Mutating a minibinder against a bacterial PUA-like domain protein

A glutamate on a loop was the most distinctive residue of this site, an acidic side chain next to a tryptophan and near a patch of valine and tyrosine. The target was a bacterial protein with a PUA-like domain, thought to bind RNA, and the binder was a helical design of 71 residues. All structures and binding outcomes here came from computed models of the complex, and none was measured.

Target sequence: MNYWLMKSEPDVYSWDDLVRDKKTVWEGVRNYQARNNLKAMKKGDLAFFYHSNEGKAIVGIAKIVKEHYPDPTDNEWSVVDISPDKKLKTPITLAQIKSDKRLTDMALVRVSRLSVQPVKKEEFDMVIALSEGK

Starting binder: QKSLFEILLAEIHEFYYKYISKYGFTASLFKRIVFRIVRRVLKKNGIKMSKEDIRKLVKRLIKEFNKLMKQ

Structure prediction before any mutation:
Amino acid sequence: MNYWLMKSEPDVYSWDDLVRDKKTVWEGVRNYQARNNLKAMKKGDLAFFYHSNEGKAIVGIAKIVKEHYPDPTDNEWSVVDISPDKKLKTPITLAQIKSDKRLTDMALVRVSRLSVQPVKKEEFDMVIALSEGK
Amino acid sequence: QKSLFEILLAEIHEFYYKYISKYGFTASLFKRIVFRIVRRVLKKNGIKMSKEDIRKLVKRLIKEFNKLMKQ
């Protein structure tokens, strides 16, 4: 099982929108590295849902429910389908992640422009523990 | 000579048929798509617009598109 992080602007498409939709296609990725990350996703993989811009926080966990397939508007690009899996008990801000020495190697910190990123299992578990007060 | 608004409606119409025929449709997904279309067209044409003005433009486009689709 692999772990990921996906960025979304909350004014454009929020965690609450994903919960209401129950499932969505994750369309519009036009960066080659982010596309390659989408292509590496497996059904059942988990992804942090990160509110970018004014939000700057991980707010929930999405699940990959359909592996990559061609974007119908440009078949050189890929999409996946995601569903909401679990809301974090407490959102974990970018500032909290930057201040935690165990998490400073996260791609969220090191590769700030990458909208779809891998997350190490250890990092994934640490963020969840922080959200739960541990 | 099409206005920016007319250009955007045409782009939205094209994407609507591509996505509805293959992926289904929710209001939230549609809004996400309209934001991307607006930002792409603004960038192509060198137009700078604040986040608030983009938000207002997206709302207006969705309202007008929905009105046209009821005809």
């Amino acid at each position: 099982m692999n772990y990921w992080l996906m960025k979304s602007e909350p004014d454009v498409y929020s965690w609450d929108d994903l919960v209401r939709d129950k499932k969505t296609v994750w369309e519009g990725v036009r960066n080659y590295q982010a596309r390659n990350n989408l292509k590496a996703m497996k059904k059942g993989d988990l992804a942090f849902f990160y509110h970018s811009n004014e939000g700057k926080a991980i707010v929930g966990i999405a699940k990959i429910v359909k592996e990559h397939y061609p974007d119908p508007t440009d078949n050189e690009w890929s999409v996946v389908d995601i569903s909401p899996d679990k809301k974090l008990k407490t959102p974990i801000t970018l500032a909290q992640i930057k201040s935690d020495k165990r998490l400073t190697d996260m791609a969220l910190v090191r590769v700030s422009r990458l909208s779809v990123q891998p997350v190490k299992k250890e990092e994934f578990d640490m963020v969840i523990a922080l959200s739960e007060g541990k | 000579q099409k206005s920016l608004f007319e250009i955007l409606l045409a782009e939205i119409h094209e994407f609507y048929y591509k996505y509805i025929s293959k992926y289904g449709f929710t209001a939230s997904l549609f809004k996400r798509i309209v934001f991307r279309i607006v930002r792409r067209v603004l960038k192509k044409n060198g137009i700078k617009m604040s986040k608030e003005d983009i938000r207002k433009l997206v709302k207006r486009l969705i309202k007008e598109f929905n009105k046209l689709m009821k005809q």

That glutamate was Glu27. In the starting model, the binder's second helix presented Arg32 and Arg36 to it, Arg39 to target Glu9, and Ser28 to target Asp17 and Arg20. The first helix lay against target Tyr69, Pro72 and Thr73, and the third reached target Asp11 through Arg55. Each variant was built on the baseline, meaning the best design so far, and compared with it. Mutations always refer to the binder.

Phe15 to Glu with Tyr23 to Thr came out favorable for predicted binding. Glu15 kept the phenylalanine's packing on target Thr73 and added a hydrogen bond, which suited a neighbor carrying a hydroxyl. The smaller Thr23 gave up the tyrosine's contacts with target Tyr69 and Pro72 and only grazed target Lys23 and Val25, while binder Lys22 settled against Pro72. The hydrogen bond may have helped, but neither mutation was tested alone. Both entered the baseline.

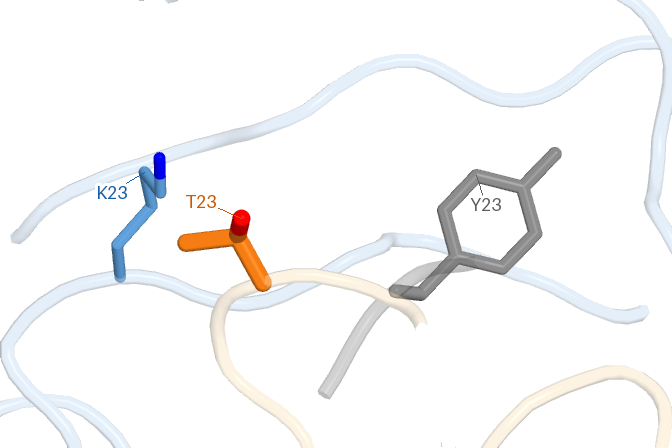
Tyr23 to Thr near target Lys23, with the old binder overlaid on the new pose, the old side chain in gray, the new one in orange and target residues in blue. These views use one predicted model apiece and draw its polar contacts as dashes; the text counts only contacts that most of the models share.

Carrying Arg32 to Glu, Arg36 to Met and Lys51 to Leu, the binder was predicted to attach far less firmly. No reliable binding position emerged. Both arginines had formed salt bridges with target Glu27, and Arg32 had also hydrogen-bonded to its backbone and packed on target Val12, Tyr13 and Trp26. Lys51 had been peripheral. Replacing the positive pair with an acid and a neutral side chain probably left Glu27 facing repulsion.

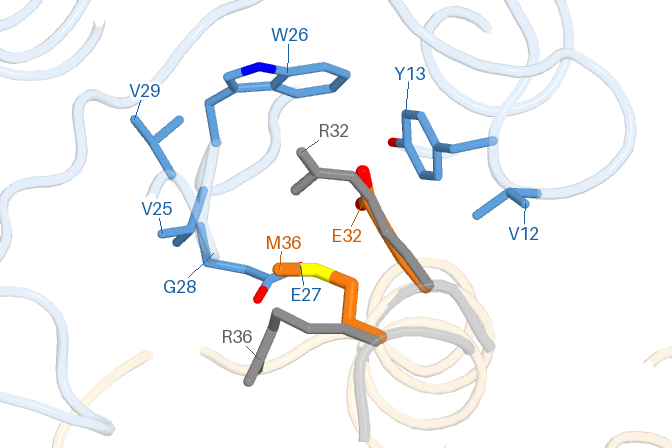
Arg32 to Glu and Arg36 to Met, overlaid on the earlier pose near target Val12, Tyr13, Trp26 and Glu27.

The variant with Tyr19 to Glu and Lys51 to His seemed, in the model, to bind much less strongly than the baseline. Its placement was too uncertain to read contacts from. Tyr19 had rested on target Glu27 and Pro72 and hydrogen-bonded to Asp71, so a glutamate there plausibly put negative charge between two acids. His51 could also have contributed.

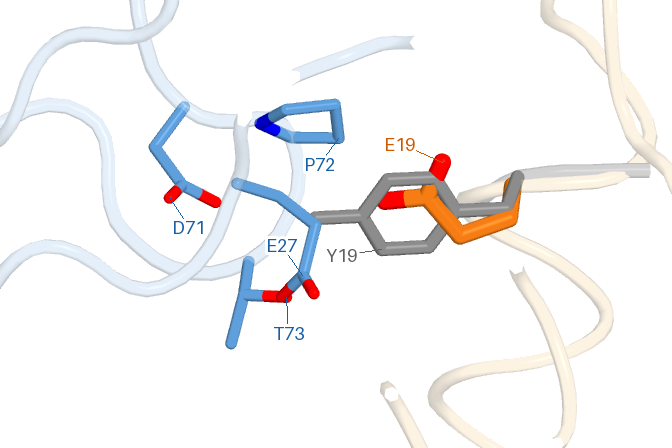
Tyr19 to Glu, overlaid on the earlier pose near target Glu27, Asp71, Pro72 and Thr73.

For predicted binding, the combination of Lys18 to Gly, Ile33 to Leu and Arg39 to Ser was strongly detrimental. The complex could not be modelled with confidence. The original residues had packed on target Pro72, packed on Glu27 and paired with Glu9, respectively. Glycine tends to loosen a helix, leucine is shaped differently from isoleucine, and serine cannot form a salt bridge, so any of them could have mattered.

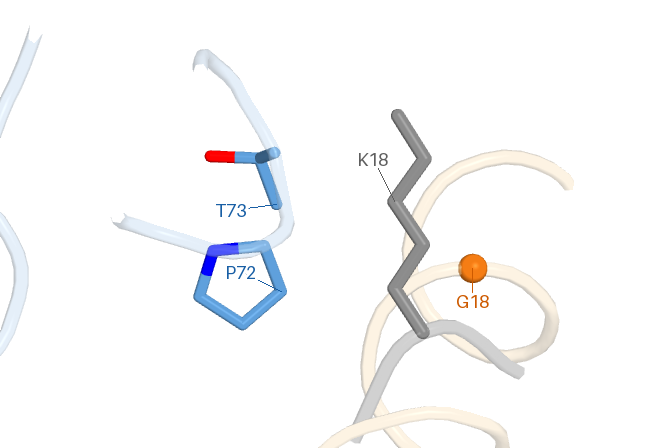
Lys18 to Gly beside target Pro72 and Thr73.

Phe30 to Leu, on its own, was computed to be highly unfavorable. Neither side chain made steady contact with the target. Binder Arg36 lost its packing on target Gly28, while binder Thr23 gained contact with target Val25 and binder Lys31 paired with Asp17. Those shifts did not explain so large a drop. Phe30 may have supported the binder's own fold.

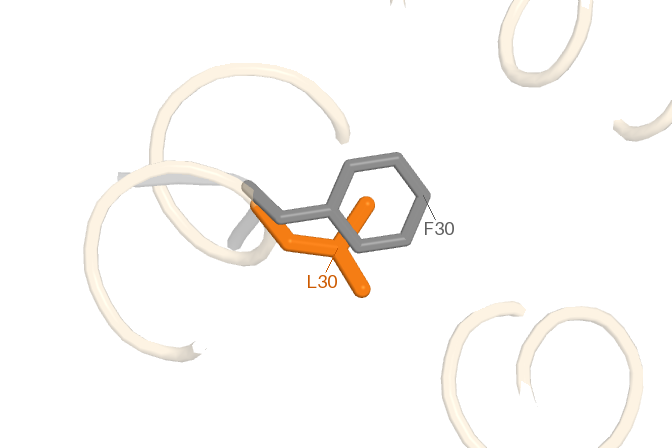
Phe30 to Leu, with no target residue near enough to draw.

With Ile12 to Thr and Tyr19 to Met, the binder was expected to hold on about as firmly as before. Binder position 12 stayed off the interface. Met19 lost the hydrogen bond to target Asp71 but still packed on Glu27 and Pro72, and binder Arg32 gained a hydrogen bond to the backbone of target Val25. An uncharged, flexible side chain apparently could stand in for the ring. The baseline stayed as it was.

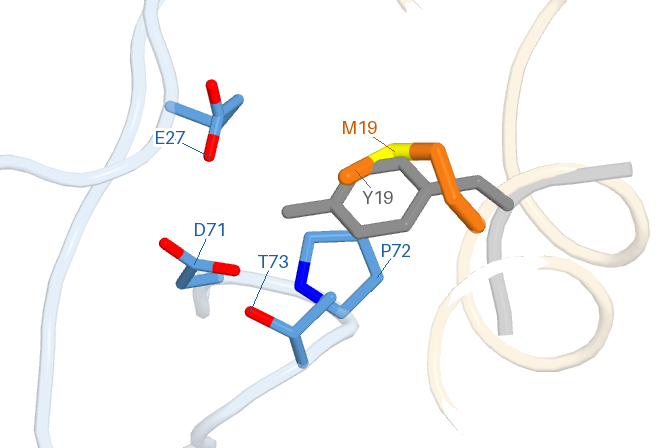
Tyr19 to Met among target Glu27, Asp71, Pro72 and Thr73.

The Arg32 to Phe, Arg40 to Val variant appeared far weaker than the baseline in predicted binding. It found no dependable position on the target. Arg40 had lacked a steady contact, which made position 32 the likelier cause: a phenyl ring might cover target Val12 and Tyr13, but it offered Glu27 neither charge nor a hydrogen bond.

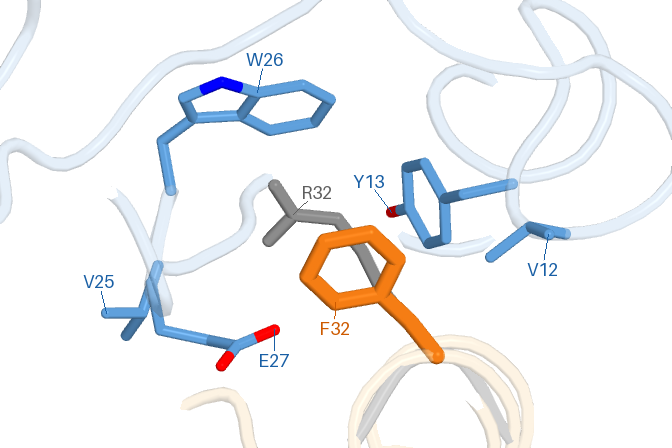
Arg32 to Phe, overlaid on the earlier pose near target Val12, Tyr13, Trp26 and Glu27.

Making Lys31 to Asn, Arg32 to Lys and Lys51 to Asp together was very detrimental to modelled binding. The binder's position was again uncertain. Lys31 had packed on target Val12 and hydrogen-bonded to the backbone of Asp11. Lys32 kept the positive charge but lacked arginine's flat guanidinium group, which can donate hydrogen bonds in several directions. Charge alone may have been insufficient, though the accompanying mutations clouded that reading.

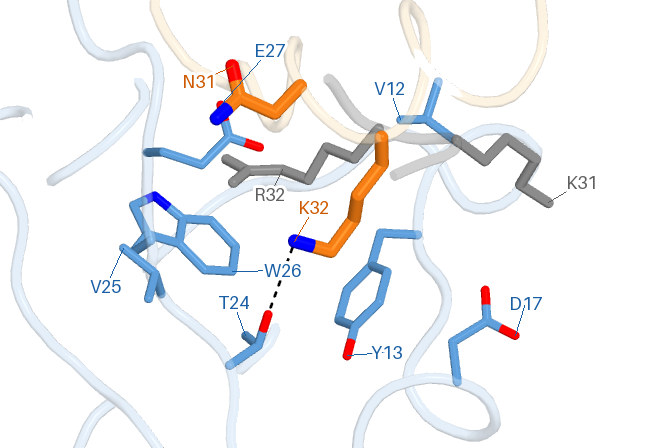
Arg32 to Lys and Lys31 to Asn near target Val12, Tyr13, Asp17 and Glu27.

Phe25 to Val had a favorable predicted effect. This position, in the loop between the binder's first and second helices, had no steady target contact before or after. Nearby, binder Tyr19 gained a hydrogen bond to target Glu27 and binder Thr23 packed on target Val25. The benefit was presumably indirect, perhaps from the smaller residue letting the loop settle differently. The mutation was carried forward.

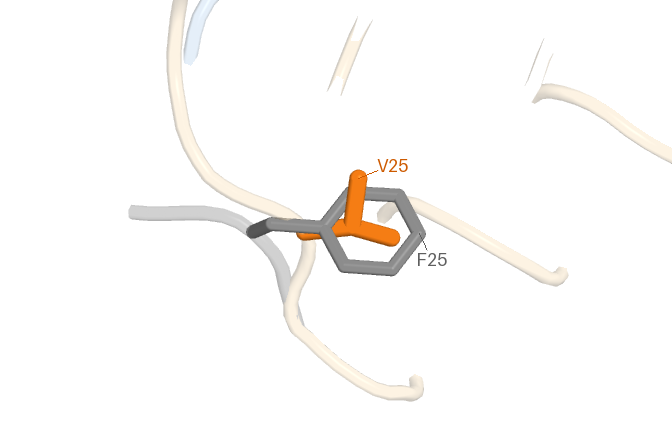
Phe25 to Val, with no target residue within drawing range.

Carrying only Arg32 to His, the binder was predicted to attach much less firmly. No trustworthy arrangement of the complex remained, and this time the loss belonged to a single position. Histidine is shorter and mostly neutral, so it probably could not both cover target Val12, Tyr13 and Trp26 and pair with Glu27.

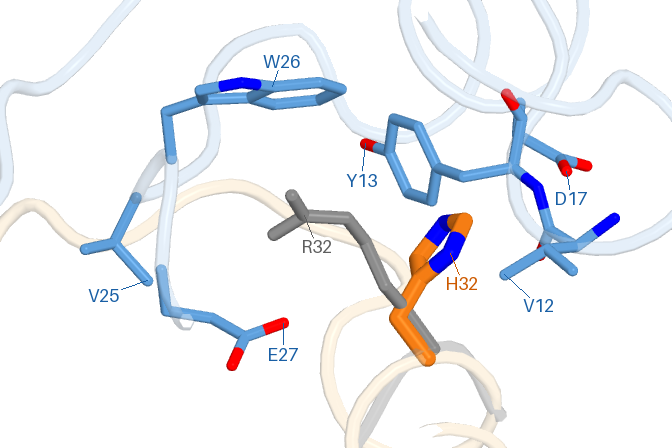
Arg32 to His, overlaid on the earlier pose near target Val12, Tyr13, Trp26 and Glu27.

The variant combining Tyr19 to Met, Lys43 to Ala and Arg55 to Lys looked, by prediction, to bind more strongly than the baseline. Met19 kept the packing on target Glu27, Pro72 and Thr73, though it lost the Val25 contact and the hydrogen bond to Glu27. Lys55 formed a salt bridge with target Asp11, which Arg55 had only brushed in the baseline, and position 43 stayed clear of the target. Binder Leu29 also gained packing on Glu27, while binder Lys18 left Pro72. Since Met19 had appeared earlier in a neutral variant, the salt bridge was a plausible source of the gain, though it was not isolated. All three mutations joined the baseline.

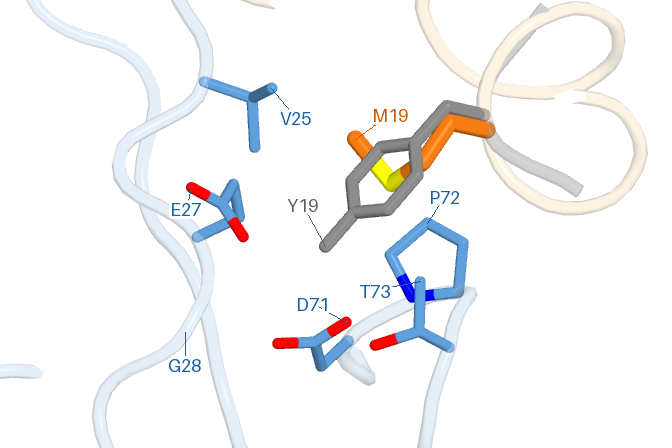
Tyr19 to Met beside target Val25, Glu27, Pro72 and Thr73.

For expected binding, Thr23 to Tyr with Arg32 to Gln was strongly detrimental. Gln32 still packed on target Val12 and Tyr13 and hydrogen-bonded to Glu27, but the salt bridge, the backbone hydrogen bond and the packing on Trp26 and Glu27 were gone. Tyr23 traded target Tyr69 for Pro72, and binder Leu29 slipped off Glu27. Glutamine seemed to do only part of arginine's job, although the restored tyrosine may have shared the blame.

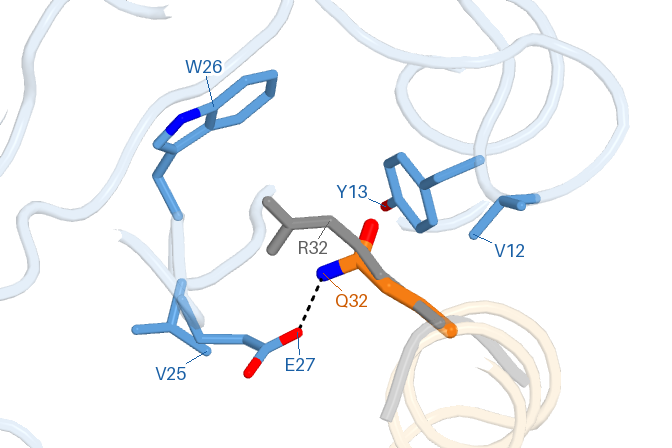
Arg32 to Gln among target Val12, Tyr13, Trp26 and Glu27.

Lys18 to Arg, Lys31 to Arg and Arg36 to Leu were together very unfavorable in the prediction. The model could not place the binder reliably. Lys18 had hardly reached the target and Lys31 had packed on target Val12, and both replacements kept their charge. Leu36 removed a salt bridge partner of target Glu27, making it the leading suspect, even though Arg36 had also sat near the like charge of target Arg30.

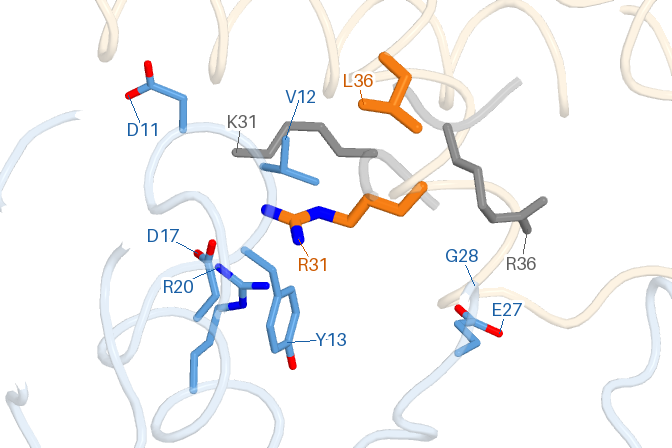
Lys31 to Arg and Arg36 to Leu near target Asp11, Val12, Glu27 and Gly28.

With Ile12 to Thr, Arg40 to Glu and Leu61 to Val, the binder was computed to attach with roughly equal firmness. None of the original residues had steadily touched the target, and Glu40 merely skimmed target Arg30, forming no salt bridge. Binder Met19 lost its packing on target Thr73, and binder Leu29 and Arg32 lost theirs on Glu27, at little apparent cost. The mutations were not kept.

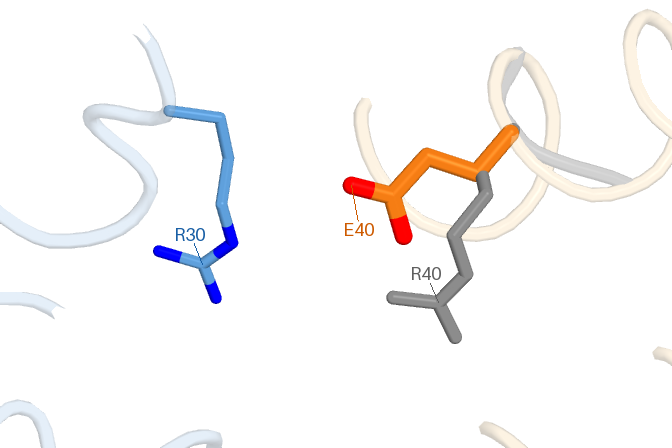
Arg40 to Glu near target Arg30.

The Leu4 to Ile, Lys44 to Glu variant seemed to bind about as strongly as the baseline in the model. Both positions lay off the interface, which probably explained why even a charge reversal was tolerated. Binder Leu29 lost contact with target Val25 and Glu27, suggesting that this packing was secondary. The baseline was retained.

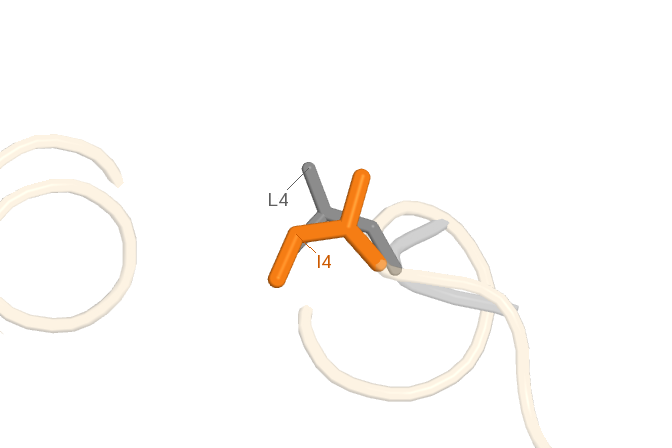
Leu4 to Ile, with no target residue close enough to show.

For modelled binding, Ser28 to His with Lys51 to Arg was heavily detrimental. His28 packed on target Tyr13, Asp17, Arg20 and Asp21 and hydrogen-bonded to Asp21, but lost the serine's hydrogen bonds to Asp17 and Arg20. Arg51 gained salt bridges with target Asp11 and Glu54, while binder Thr23 left target Tyr69 and binder Leu29 left target Val25. The bulkier residues may have nudged the binder out of position despite their new contacts.

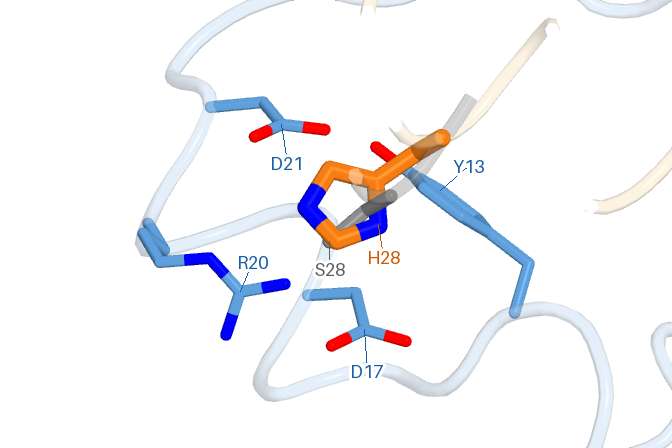
Ser28 to His among target Tyr13, Asp17, Arg20 and Asp21.

The best design overall carried Phe15 to Glu, Tyr19 to Met, Tyr23 to Thr, Phe25 to Val, Lys43 to Ala and Arg55 to Lys. Its predicted binding was far better than the starting binder's, and its interface was modelled with confidence.

Final binder: QKSLFEILLAEIHEEYYKMISKTGVTASLFKRIVFRIVRRVLAKNGIKMSKEDIKKLVKRLIKEFNKLMKQ

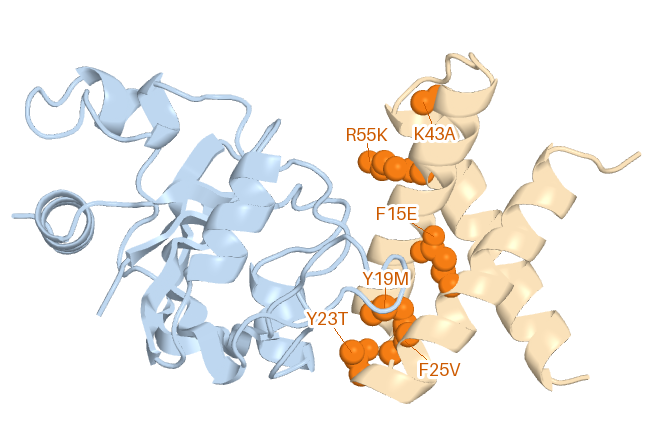
The final complex, with the target in pale blue, the binder in pale orange and side chains that differ from the start as orange spheres.

Above all, the predictions favored arginine at binder position 32, lying across target Val12, Tyr13 and Trp26 and engaging both the side chain and backbone of Glu27. Every variant that replaced it fared far worse. With less direct evidence, they favored positive partners for the target's acids (Arg36 for Glu27, Arg39 for Glu9, Lys55 for Asp11) and a small hydrogen-bonding Ser28 against Asp17 and Arg20. On the binder's first helix, the preferred set was a polar Glu15 by target Thr73, an uncharged Met19 or Tyr19 on Pro72, and a compact Thr23. Away from the target, the models preferred valine at binder position 25 and phenylalanine at 30. They argued against acids facing Glu27, stripping the charge from position 36 and adding bulk at 28. Changing Lys51 also deserved caution, since it occurred only in much poorer variants, though never alone.